Mutating an antibody Fv against a copper-binding protein from Zwartia

A loop lysine stands out on this face of the Zwartia copper-binding protein, offering a positive charge between a short helix and a set of strands with exposed hydrophobic side chains. All structures here are computed, and each verdict on binding is a prediction drawn from a modeled interface, not a measurement.

Target sequence: MIKLFLGMTICALSANSFAQAMAEGVVRRIDLDNNKITIRHGDIKALDMPPMTMVFVAKQPALLKSLQPGDEVEFEAFEVNGQYLVGKIKKK

Starting Fv: VH: QVQLVQSGAEVKKPGSSVKVSCKASGYTFNDNDMSWVRQAPGQGLEWIGGIYPLQGKANYNAKFQGRVTITVDKSTTTAYMELSSLRSEDTAVYFCAREDDDDDSDGFDVWGQGTTVTVSS VL: DIQMTQSPSSLSASVGDRVTITCKASQSVYDFLAWYQQKPGKAPKFLIYAASSRASGVPDRFSGSGSGTDFTLTISSLQPEDFATYFCQQNIITPLTFGQGTKLEIK

Predicted structure:
């Protein structure tokens, strides 16, 4: 019996970036002295979190430099060693 | 044009202290975290600690807690690292390095030239 | 603390070769992985950020890949100026930690 092999090789150069879905929320509190930010956020599916208000540790202090309570933000959230971290964060 | 210029080489005796300076220019000093990294001869890179100039609060690698003090002088845009109770294994090149503040990048994008600290009996 | 382990520790290669260096994290660092190039007597040079993005001015023969715990730096066609030591670094959580380095030497 004849076997039909459909081979389609598509070599396309694409930006090799790992897109992580951004969470959204409203900043409730910023504690720069302890490198913490409190956000009332929507769903964070990567962490299996429903909408809630959470305290996050900023991955680095400089991320918080331009934020204030009331800001609407998009952000990356991570879990490392039982801590909830924010990475990229920006005002909408 | 962004530059980190460090103080010169130091030769120290065991038990003494060293303070290395890192003068920043060509950018807004308060915008970026600053770290200190060392490299012993023929060895890899070791993070000592870092500081965010606007906050002035340093974070340290536990290995160095109690022996290292990292500070900034915002008026001179200069960071300092002081290491006390020096031992021979503290012989290394000490680098200051700026953390990139771009939304999409994380890493040490600008490094000082390094300061050689030699601890000899 | 997150340990970063590179393989190999040293590598001999010829100009024009394709070179692959690996880095393994002791736990997920997501894509918070940087690569640096260091020549003797010099400060490290920023090479790759976010596991796969080239820093400014870095030639496109350098590429990074991976996420989570397993990462690769590839040099597609080795040039004379590429003989150096390469370090990976996680920057998700302090203490920031580096791999032990991979020394790339002339064969």
């Amino acid at each position: 019996m004849i076997k039909l092999f459909l081979g389609m090789t598509i070599c396309a150069l694409s930006a090799n970036s790992f897109a992580q879905a951004m969470a959204e929320g409203v900043v409730r509190r910023i504690d720069l002295d302890n490198n913490k930010i409190t956000i009332r956020h929507g769903d964070i599916k990567a962490l299996d979190m429903p909408p809630m208000t959470m305290v996050f540790v900023a991955k680095q202090p400089a991320l918080l430099k331009s934020l204030q309570p009331g800001d609407e933000v998009e952000f990356e959230a991570f879990e490392v060693n039982g801590q909830y971290l924010v990475g990229k964060i920006k005002k909408k | 044009q962004v530059q980190l210029v460090q103080s010169g080489a130091e030769v120290k005796k065991p038990g003494s202290s060293v303070k290395v300076s890192c003068k920043a220019s060509g950018y807004t000093f308060n915008d970026n975290d600053m770290s200190w990294v060392r490299q012993a001869p023929g060895q890899g890179l070791e993070w000592i600690g870092g500081i965010y100039p606007l906050q002035g609060k340093a974070n340290y690698n536990a290995k160095f807690q109690g022996r290292v003090t990292i500070t900034v002088d915002k008026s001179t845009t200069t960071a300092y690292m002081e290491l006390s109770s020096l031992r021979s294994e503290d012989t290394a090149v000490y680098f200051c390095a700026r953390e990139d503040d771009d939304d999409d990048s994380d890493g040490f994008d600008v490094w000082g030239q390094g300061t050689t600290v030699t601890v000899s009996s | 603390d997150i340990q970063m382990t590179q393989s190999p520790s040293s590598l001999s290669a010829s100009v024009g070769d394709r070179v692959t260096i690996t880095c393994k994290a002791s736990q997920s660092v997501y894509d918070f992985l940087a690569w640096y190039q260091q020549k003797p007597g010099k400060a490290p040079k920023f090479l790759i950020y976010a596991a796969s993005s080239r820093a400014s001015g870095v030639p496109d023969r350098f590429s990074g890949s991976g996420s989570g715990t397993d990462f690769t730096l590839t040099i597609s066609s080795l040039q004379p100026e590429d003989f150096a030591t390469y370090f990976c670094q996680q920057n998700i959580i302090t203490p920031l930690t580096f791999g032990q380095g991979t020394k790339l030497e002339i064969k």

Numbering runs sequentially along each chain, not by an antibody scheme. At the start, the heavy chain covers target P61, A62 and K65 on the helix and the loop at target L32 and D33. The light chain covers target F78, V80 and L85 on the strands. Both chains reach the loop lysine, target K59.

Round 1. The mutations are heavy D101->V in CDR-H3 and light D31->S in CDR-L1. Heavy D101 forms a salt bridge with target K65, while light D31 has no lasting contact. Predicted binding is stronger, and the variant becomes the incumbent. The valine nestles against target Q60, A62, L63 and K65, and heavy D33 gains contacts with target Q60 and A62. Heavy D31 trades its backbone hydrogen bond to target K65 for packing, and heavy D104 loses its salt bridge to target K88. Nonpolar cover for the helix is the likely benefit, though the serine, still out of contact, is not tested separately.

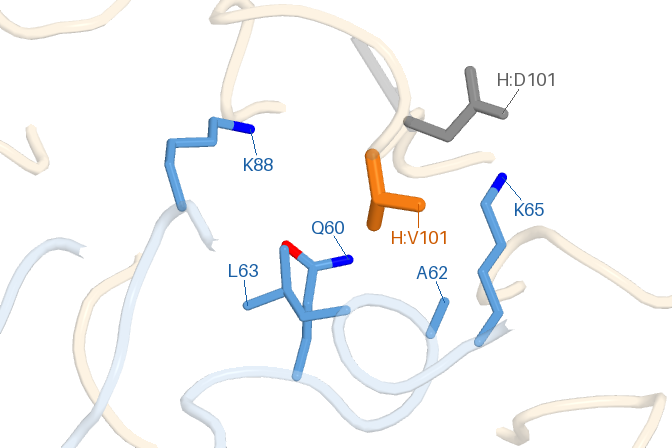
Heavy D101->V, with the old side chain in gray, the new one in orange, and target Q60, A62, L63, K65 and K88 in blue. These views use one predicted model apiece and draw its polar contacts as dashes; the description keeps to bonds found in a majority of the models.

Round 2. Heavy D33->I in CDR-H1 comes with heavy E99->N in CDR-H3. The aspartate hydrogen-bonds to target Q60 and the backbone of target A62, and the glutamate rests against target Q60. The pair is predicted to be severely damaging, and the incumbent stays. No reliable pose emerges, so new contacts cannot be read. Isoleucine cannot replace the aspartate's hydrogen bonds, which may be part of the cost.

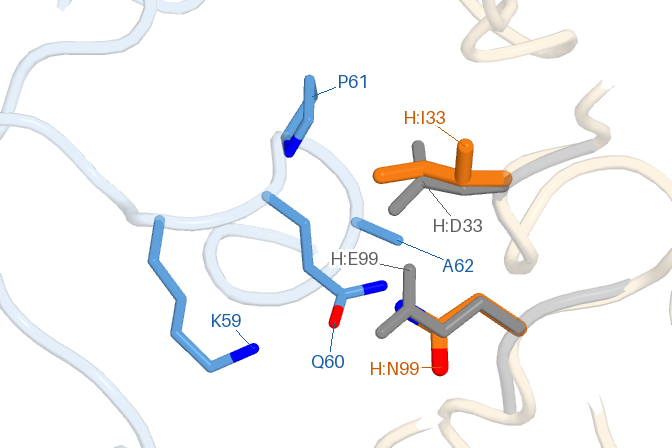
Heavy D33->I and E99->N, overlaid on the incumbent's pose beside target K59, Q60, P61 and A62.

Round 3. Heavy E99->D shortens a side chain touching target Q60, and heavy V101->D restores the acid where valine meets target Q60, A62, L63 and K65. This variant is expected to be a weaker binder and is set aside. Heavy D99 only grazes target Q60, heavy D101 holds no steady contact, and heavy Q55 loses a hydrogen bond to target D33. The original salt bridge does not return, so the variant seems to surrender packing for nothing.

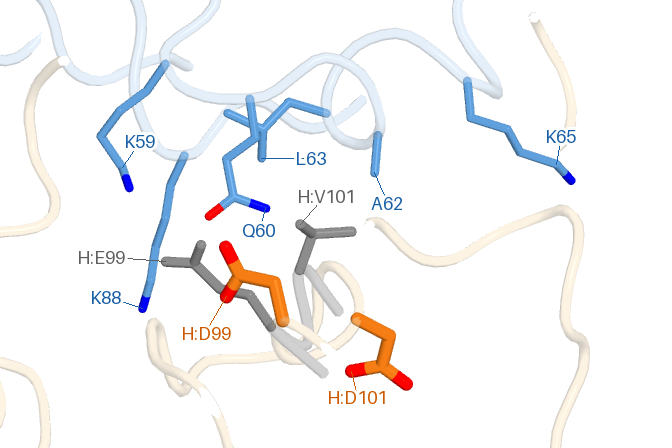
Heavy V101->D and E99->D near target K59, Q60, A62, L63 and K65.

Round 4. This round pairs heavy D31->S in CDR-H1 with heavy Y52->L in CDR-H2. The aspartate leans on target K65, and the tyrosine lies across target L32, P61 and A62. The predicted effect is strongly negative, leaving the incumbent in place. The Fv cannot be positioned with confidence. Leucine may lack the broad, flat face needed to span loop and helix, although removing an acid beside a lysine could also matter.

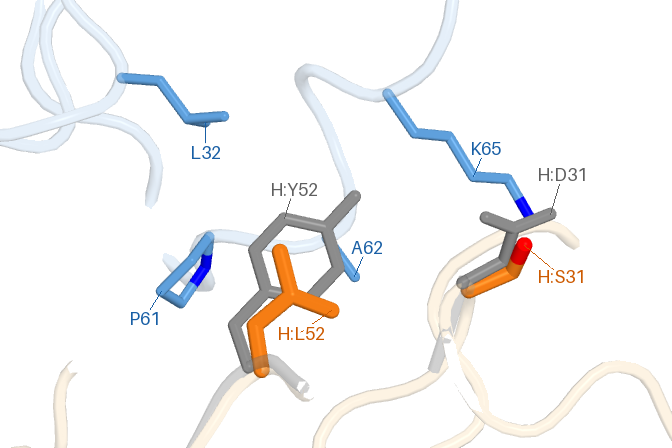
Heavy Y52->L and D31->S, placed on the incumbent's pose with target L32, P61, A62 and K65.

Round 5. CDR-L3 receives light N91->Q and I92->E. The asparagine's backbone hydrogen-bonds to target K59, and the isoleucine sits against target V80 and L85. Together the mutations are predicted to destabilize the complex greatly, and neither is kept. With no dependable pose, the reason is an inference: glutamate would pay heavily to shed water against a hydrophobic patch.

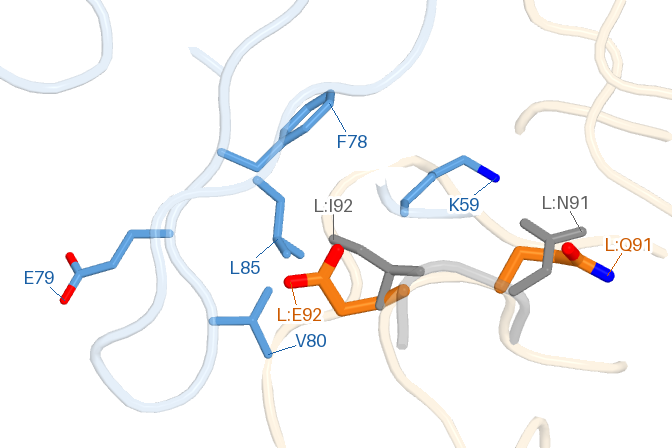
Light I92->E and N91->Q, overlaid on the incumbent's pose near target K59, F78, V80 and L85.

Round 6. Heavy Y52->R and D106->E are combined with light Y30->F. Heavy Y52 covers target L32, P61 and A62, and heavy D106, in CDR-H3, forms a salt bridge with target K59. Light Y30, in CDR-L1, touches target F78 and hydrogen-bonds to the backbone of target E79. Predicted binding is far weaker, so the incumbent stands. The variant's placement is uncertain. A charge on the nonpolar helix patch and the loss of the light-chain hydroxyl are plausible costs, inseparable here from lengthening the acid.

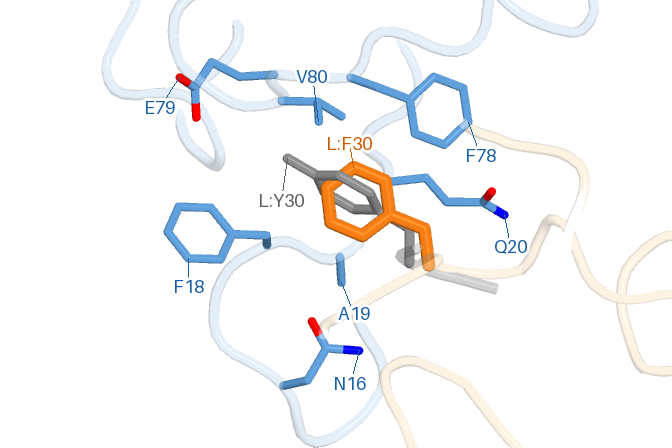
Light Y30->F with target F78, E79 and V80, along with target N16, F18, A19 and Q20.

Round 7. Light F32->L changes a CDR-L1 ring lying against target K59 and F78, while light I92->N changes the contact with target V80 and L85. The result is expected to be a much weaker binder and is dropped. It yields no trustworthy pose. As in round 5, a polar residue replaces light I92, suggesting that the strands favor a hydrophobic partner, though neither round isolates that position.

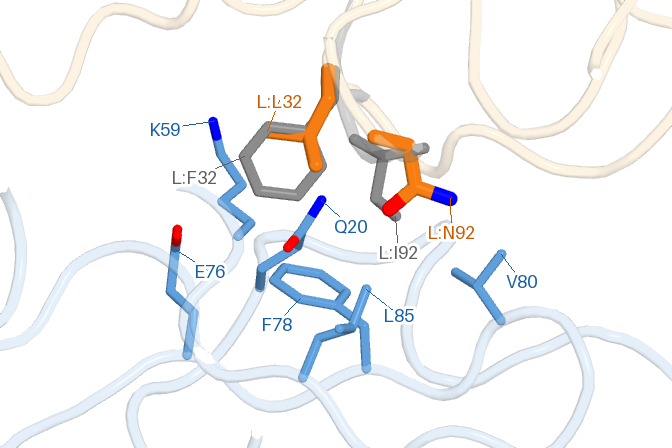
Light F32->L and I92->N, set on the incumbent's pose beside target K59, F78, V80 and L85.

Round 8. The heavy chain takes D31->F, D102->W and D104->Q. In the incumbent, heavy D31 touches target K65, heavy D102 in CDR-H3 forms a salt bridge with that lysine, and heavy D104 just brushes target K88. The set is predicted to be highly damaging and is not carried forward. No clear binding arrangement is found. Replacing the acids around target K65 with bulky rings probably removes favorable electrostatics and may crowd the helix.

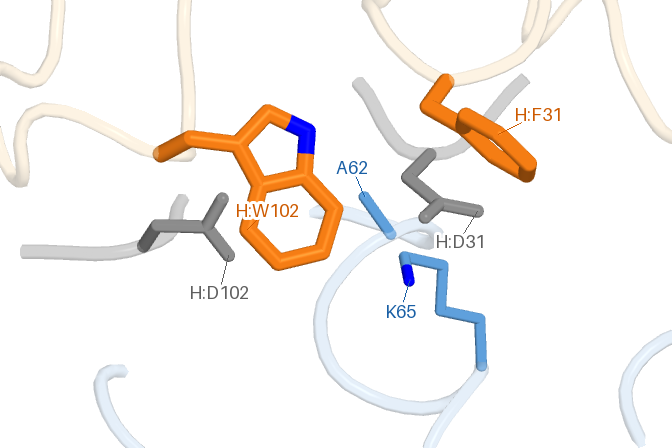
Heavy D31->F and D102->W next to target A62 and K65.

Round 9. Heavy Y52->D and V101->D put aspartates at the ring over target L32, P61 and A62 and at the valine against target Q60, A62, L63 and K65. The predicted effect is large and negative, and the incumbent is retained. The pose is too uncertain to give contacts. Both mutations take nonpolar surface away from the helix, and the nearby lysine apparently cannot compensate.

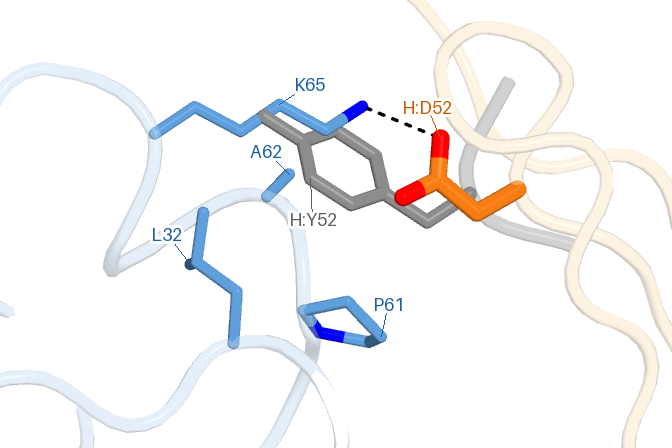
Heavy Y52->D among target L32, P61, A62 and K65.

Round 10. The mutations are heavy D33->V, Y52->D and Q55->Y. Heavy D33 hydrogen-bonds to target Q60 and A62, and heavy Y52 spans target L32, P61 and A62. Heavy Q55, in CDR-H2, touches target L32 and hydrogen-bonds to target D33. Predicted binding is much weaker, and the variant is discarded. It has no well-defined pose. Disrupted hydrogen bonds and the missing ring could each contribute.

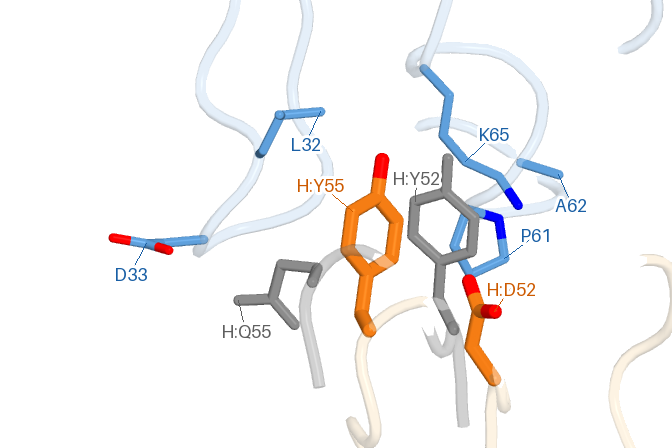
Heavy Y52->D and Q55->Y with target L32, D33, P61, A62 and K65.

Round 11. Heavy K57->G in CDR-H2 accompanies light Y30->N. The lysine hydrogen-bonds to the backbone of target D33, and the tyrosine does likewise with target E79 while resting on target F78. The pair is predicted to destabilize the complex sharply, so the incumbent continues. The geometry is unresolved, but shortening these side chains may release the target backbone on both the heavy and light sides of the site.

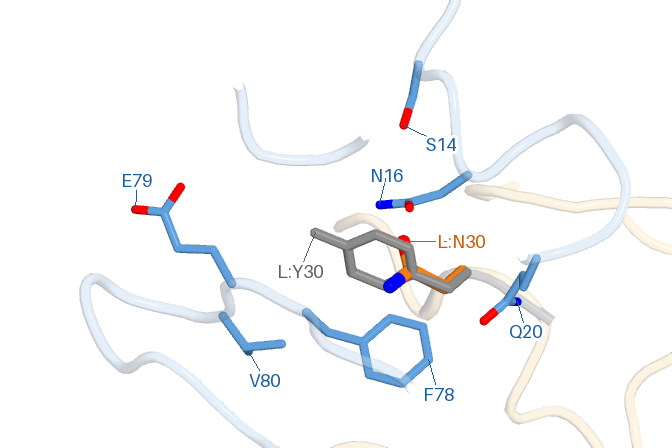
Light Y30->N, overlaid on the incumbent's pose near target Q20, F78, E79 and V80.

Round 12. Heavy Y52->E and light Y30->L replace the tyrosine on target L32, P61 and A62 and the one on target F78 and E79. This Fv is expected to be a far weaker binder and goes no further. It cannot be placed reliably. Loss of aromatic packing is a reasonable explanation, although the share of each position is unknown.

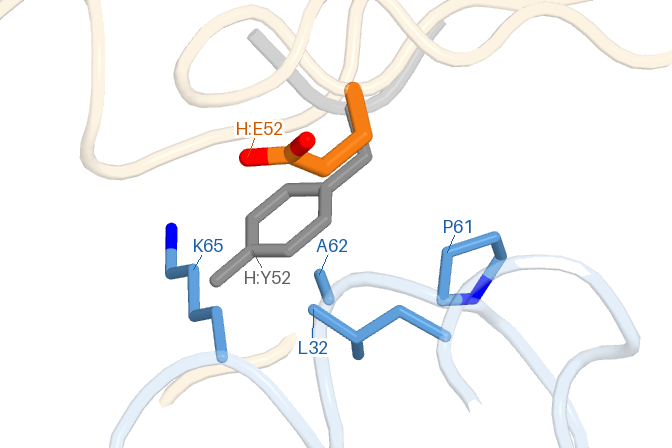
Heavy Y52->E facing target L32, P61, A62 and K65.

Round 13. Heavy Y52->F joins light F32->Q and N91->D. The tyrosine covers target L32, P61 and A62, light F32 lies against target K59 and F78, and the backbone of light N91 hydrogen-bonds to target K59. The combination is predicted to be advantageous and becomes the incumbent. Heavy F52 keeps the ring's contacts and adds target K65. Light Q32 hydrogen-bonds to target K59 while still touching target F78, and light D91 adds a salt bridge to its backbone bond with that lysine. Meanwhile, heavy D33 loses its hydrogen bond to target Q60, heavy V101 leaves target L63 and K65, and heavy D106 sits near the like charge of target E76. Better polar partners for target K59 plausibly outweigh these costs, though no single mutation can be credited.

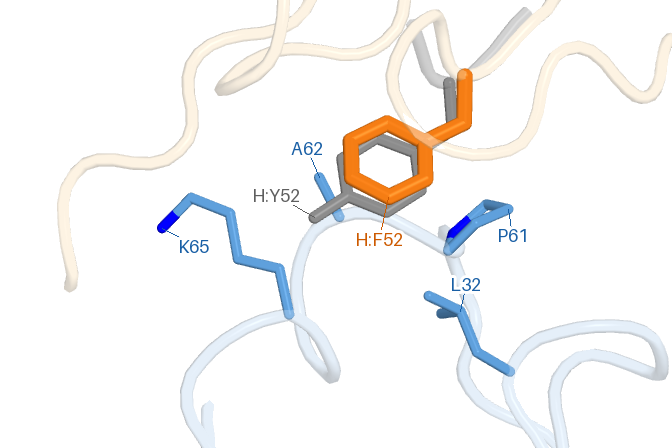
Heavy Y52->F beside target L32, P61, A62 and K65.

Round 14. Heavy F52->Y returns a hydroxyl to the ring over target L32, P61, A62 and K65, and heavy Q55->I replaces the glutamine touching target L32. The predicted effect is strongly negative, and the round 13 incumbent remains. There is no credible pose to explain why. Tyrosine fits in earlier incumbents, so suspicion falls on the branched, nonpolar isoleucine, although the light chain has changed since then.

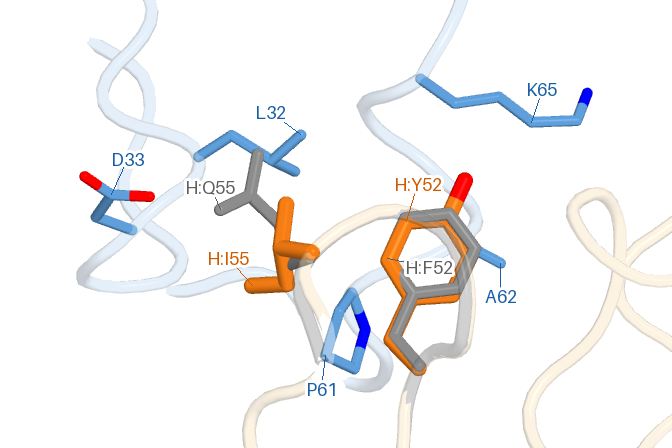
Heavy F52->Y and Q55->I, placed on the incumbent's pose with target L32, D33, P61, A62 and K65.

Round 15. Heavy D106->G is paired with light L96->W in CDR-L3. The aspartate forms a salt bridge with target K59 but lies near target E76, and the leucine makes no persistent contact. The mutations are predicted to stabilize the complex, and both are carried forward. The glycine only skims target K59 and Q60, whereas the tryptophan reaches far enough to press against target Q60. Heavy E99 gains a hydrogen bond to that glutamine, heavy D33 now touches target P61, and light I93 meets target L85. Added packing and relief of charge repulsion may both help, with light D91 still balancing the lysine.

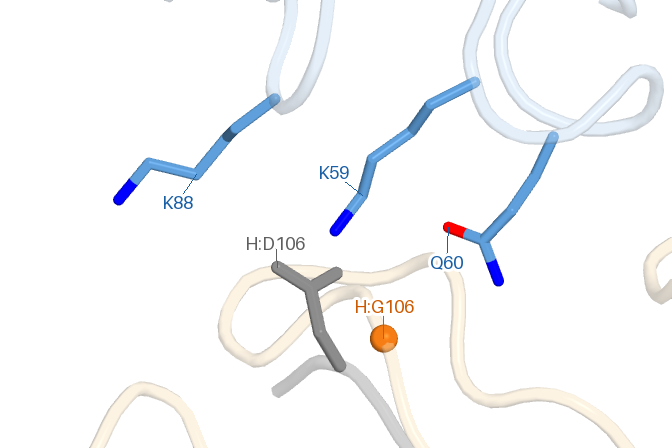
Heavy D106->G near target K59, Q60 and K88.

The round 15 design is the best overall, with a confidently modeled interface and predicted binding far stronger than at the start. It carries heavy Y52->F, D101->V and D106->G, together with light D31->S, F32->Q, N91->D and L96->W.

Final Fv: VH: QVQLVQSGAEVKKPGSSVKVSCKASGYTFNDNDMSWVRQAPGQGLEWIGGIFPLQGKANYNAKFQGRVTITVDKSTTTAYMELSSLRSEDTAVYFCAREDVDDDSGGFDVWGQGTTVTVSS VL: DIQMTQSPSSLSASVGDRVTITCKASQSVYSQLAWYQQKPGKAPKFLIYAASSRASGVPDRFSGSGSGTDFTLTISSLQPEDFATYFCQQDIITPWTFGQGTKLEIK

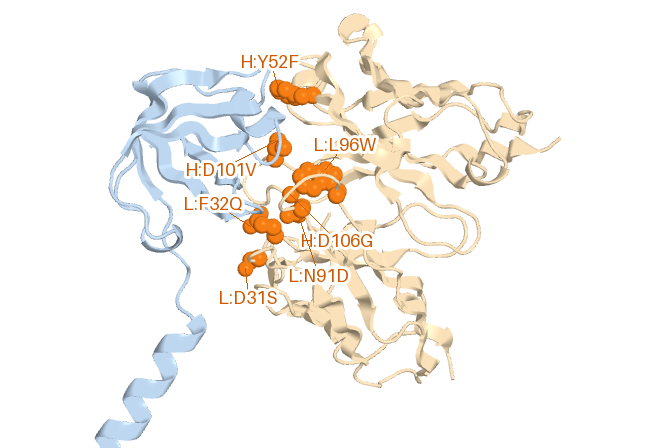
The whole final complex, with the target in pale blue, the binder in pale orange, and side chains that differ from the start as orange spheres.

Because every round changes several residues, the preferences of individual positions remain inferences. Around target K59, the predictions favor polar partners: an acid at light 91 and an amide at light 32. For target Q60, they favor a large ring at light 96, with hydrogen bonds from heavy E99 and the backbone of heavy D100.

At the helix and neighboring loop, they favor an aromatic ring at heavy 52 and a small hydrophobe at heavy 101, flanked by hydrogen-bonding residues at heavy 33, 55 and 57. On the strands, they favor aliphatic side chains at light 92 and 93 over target V80 and L85, and a tyrosine at light 30 that meets target F78 and the backbone of target E79.

The predictions argue against charged or aliphatic replacements at heavy 52, polar residues at light 92, an acid at heavy 101, and bulky rings in place of the acids near target K65. A nearby lysine is not enough reason to keep an acid, especially where it takes the place of nonpolar packing or, as at heavy 106, also approaches target E76.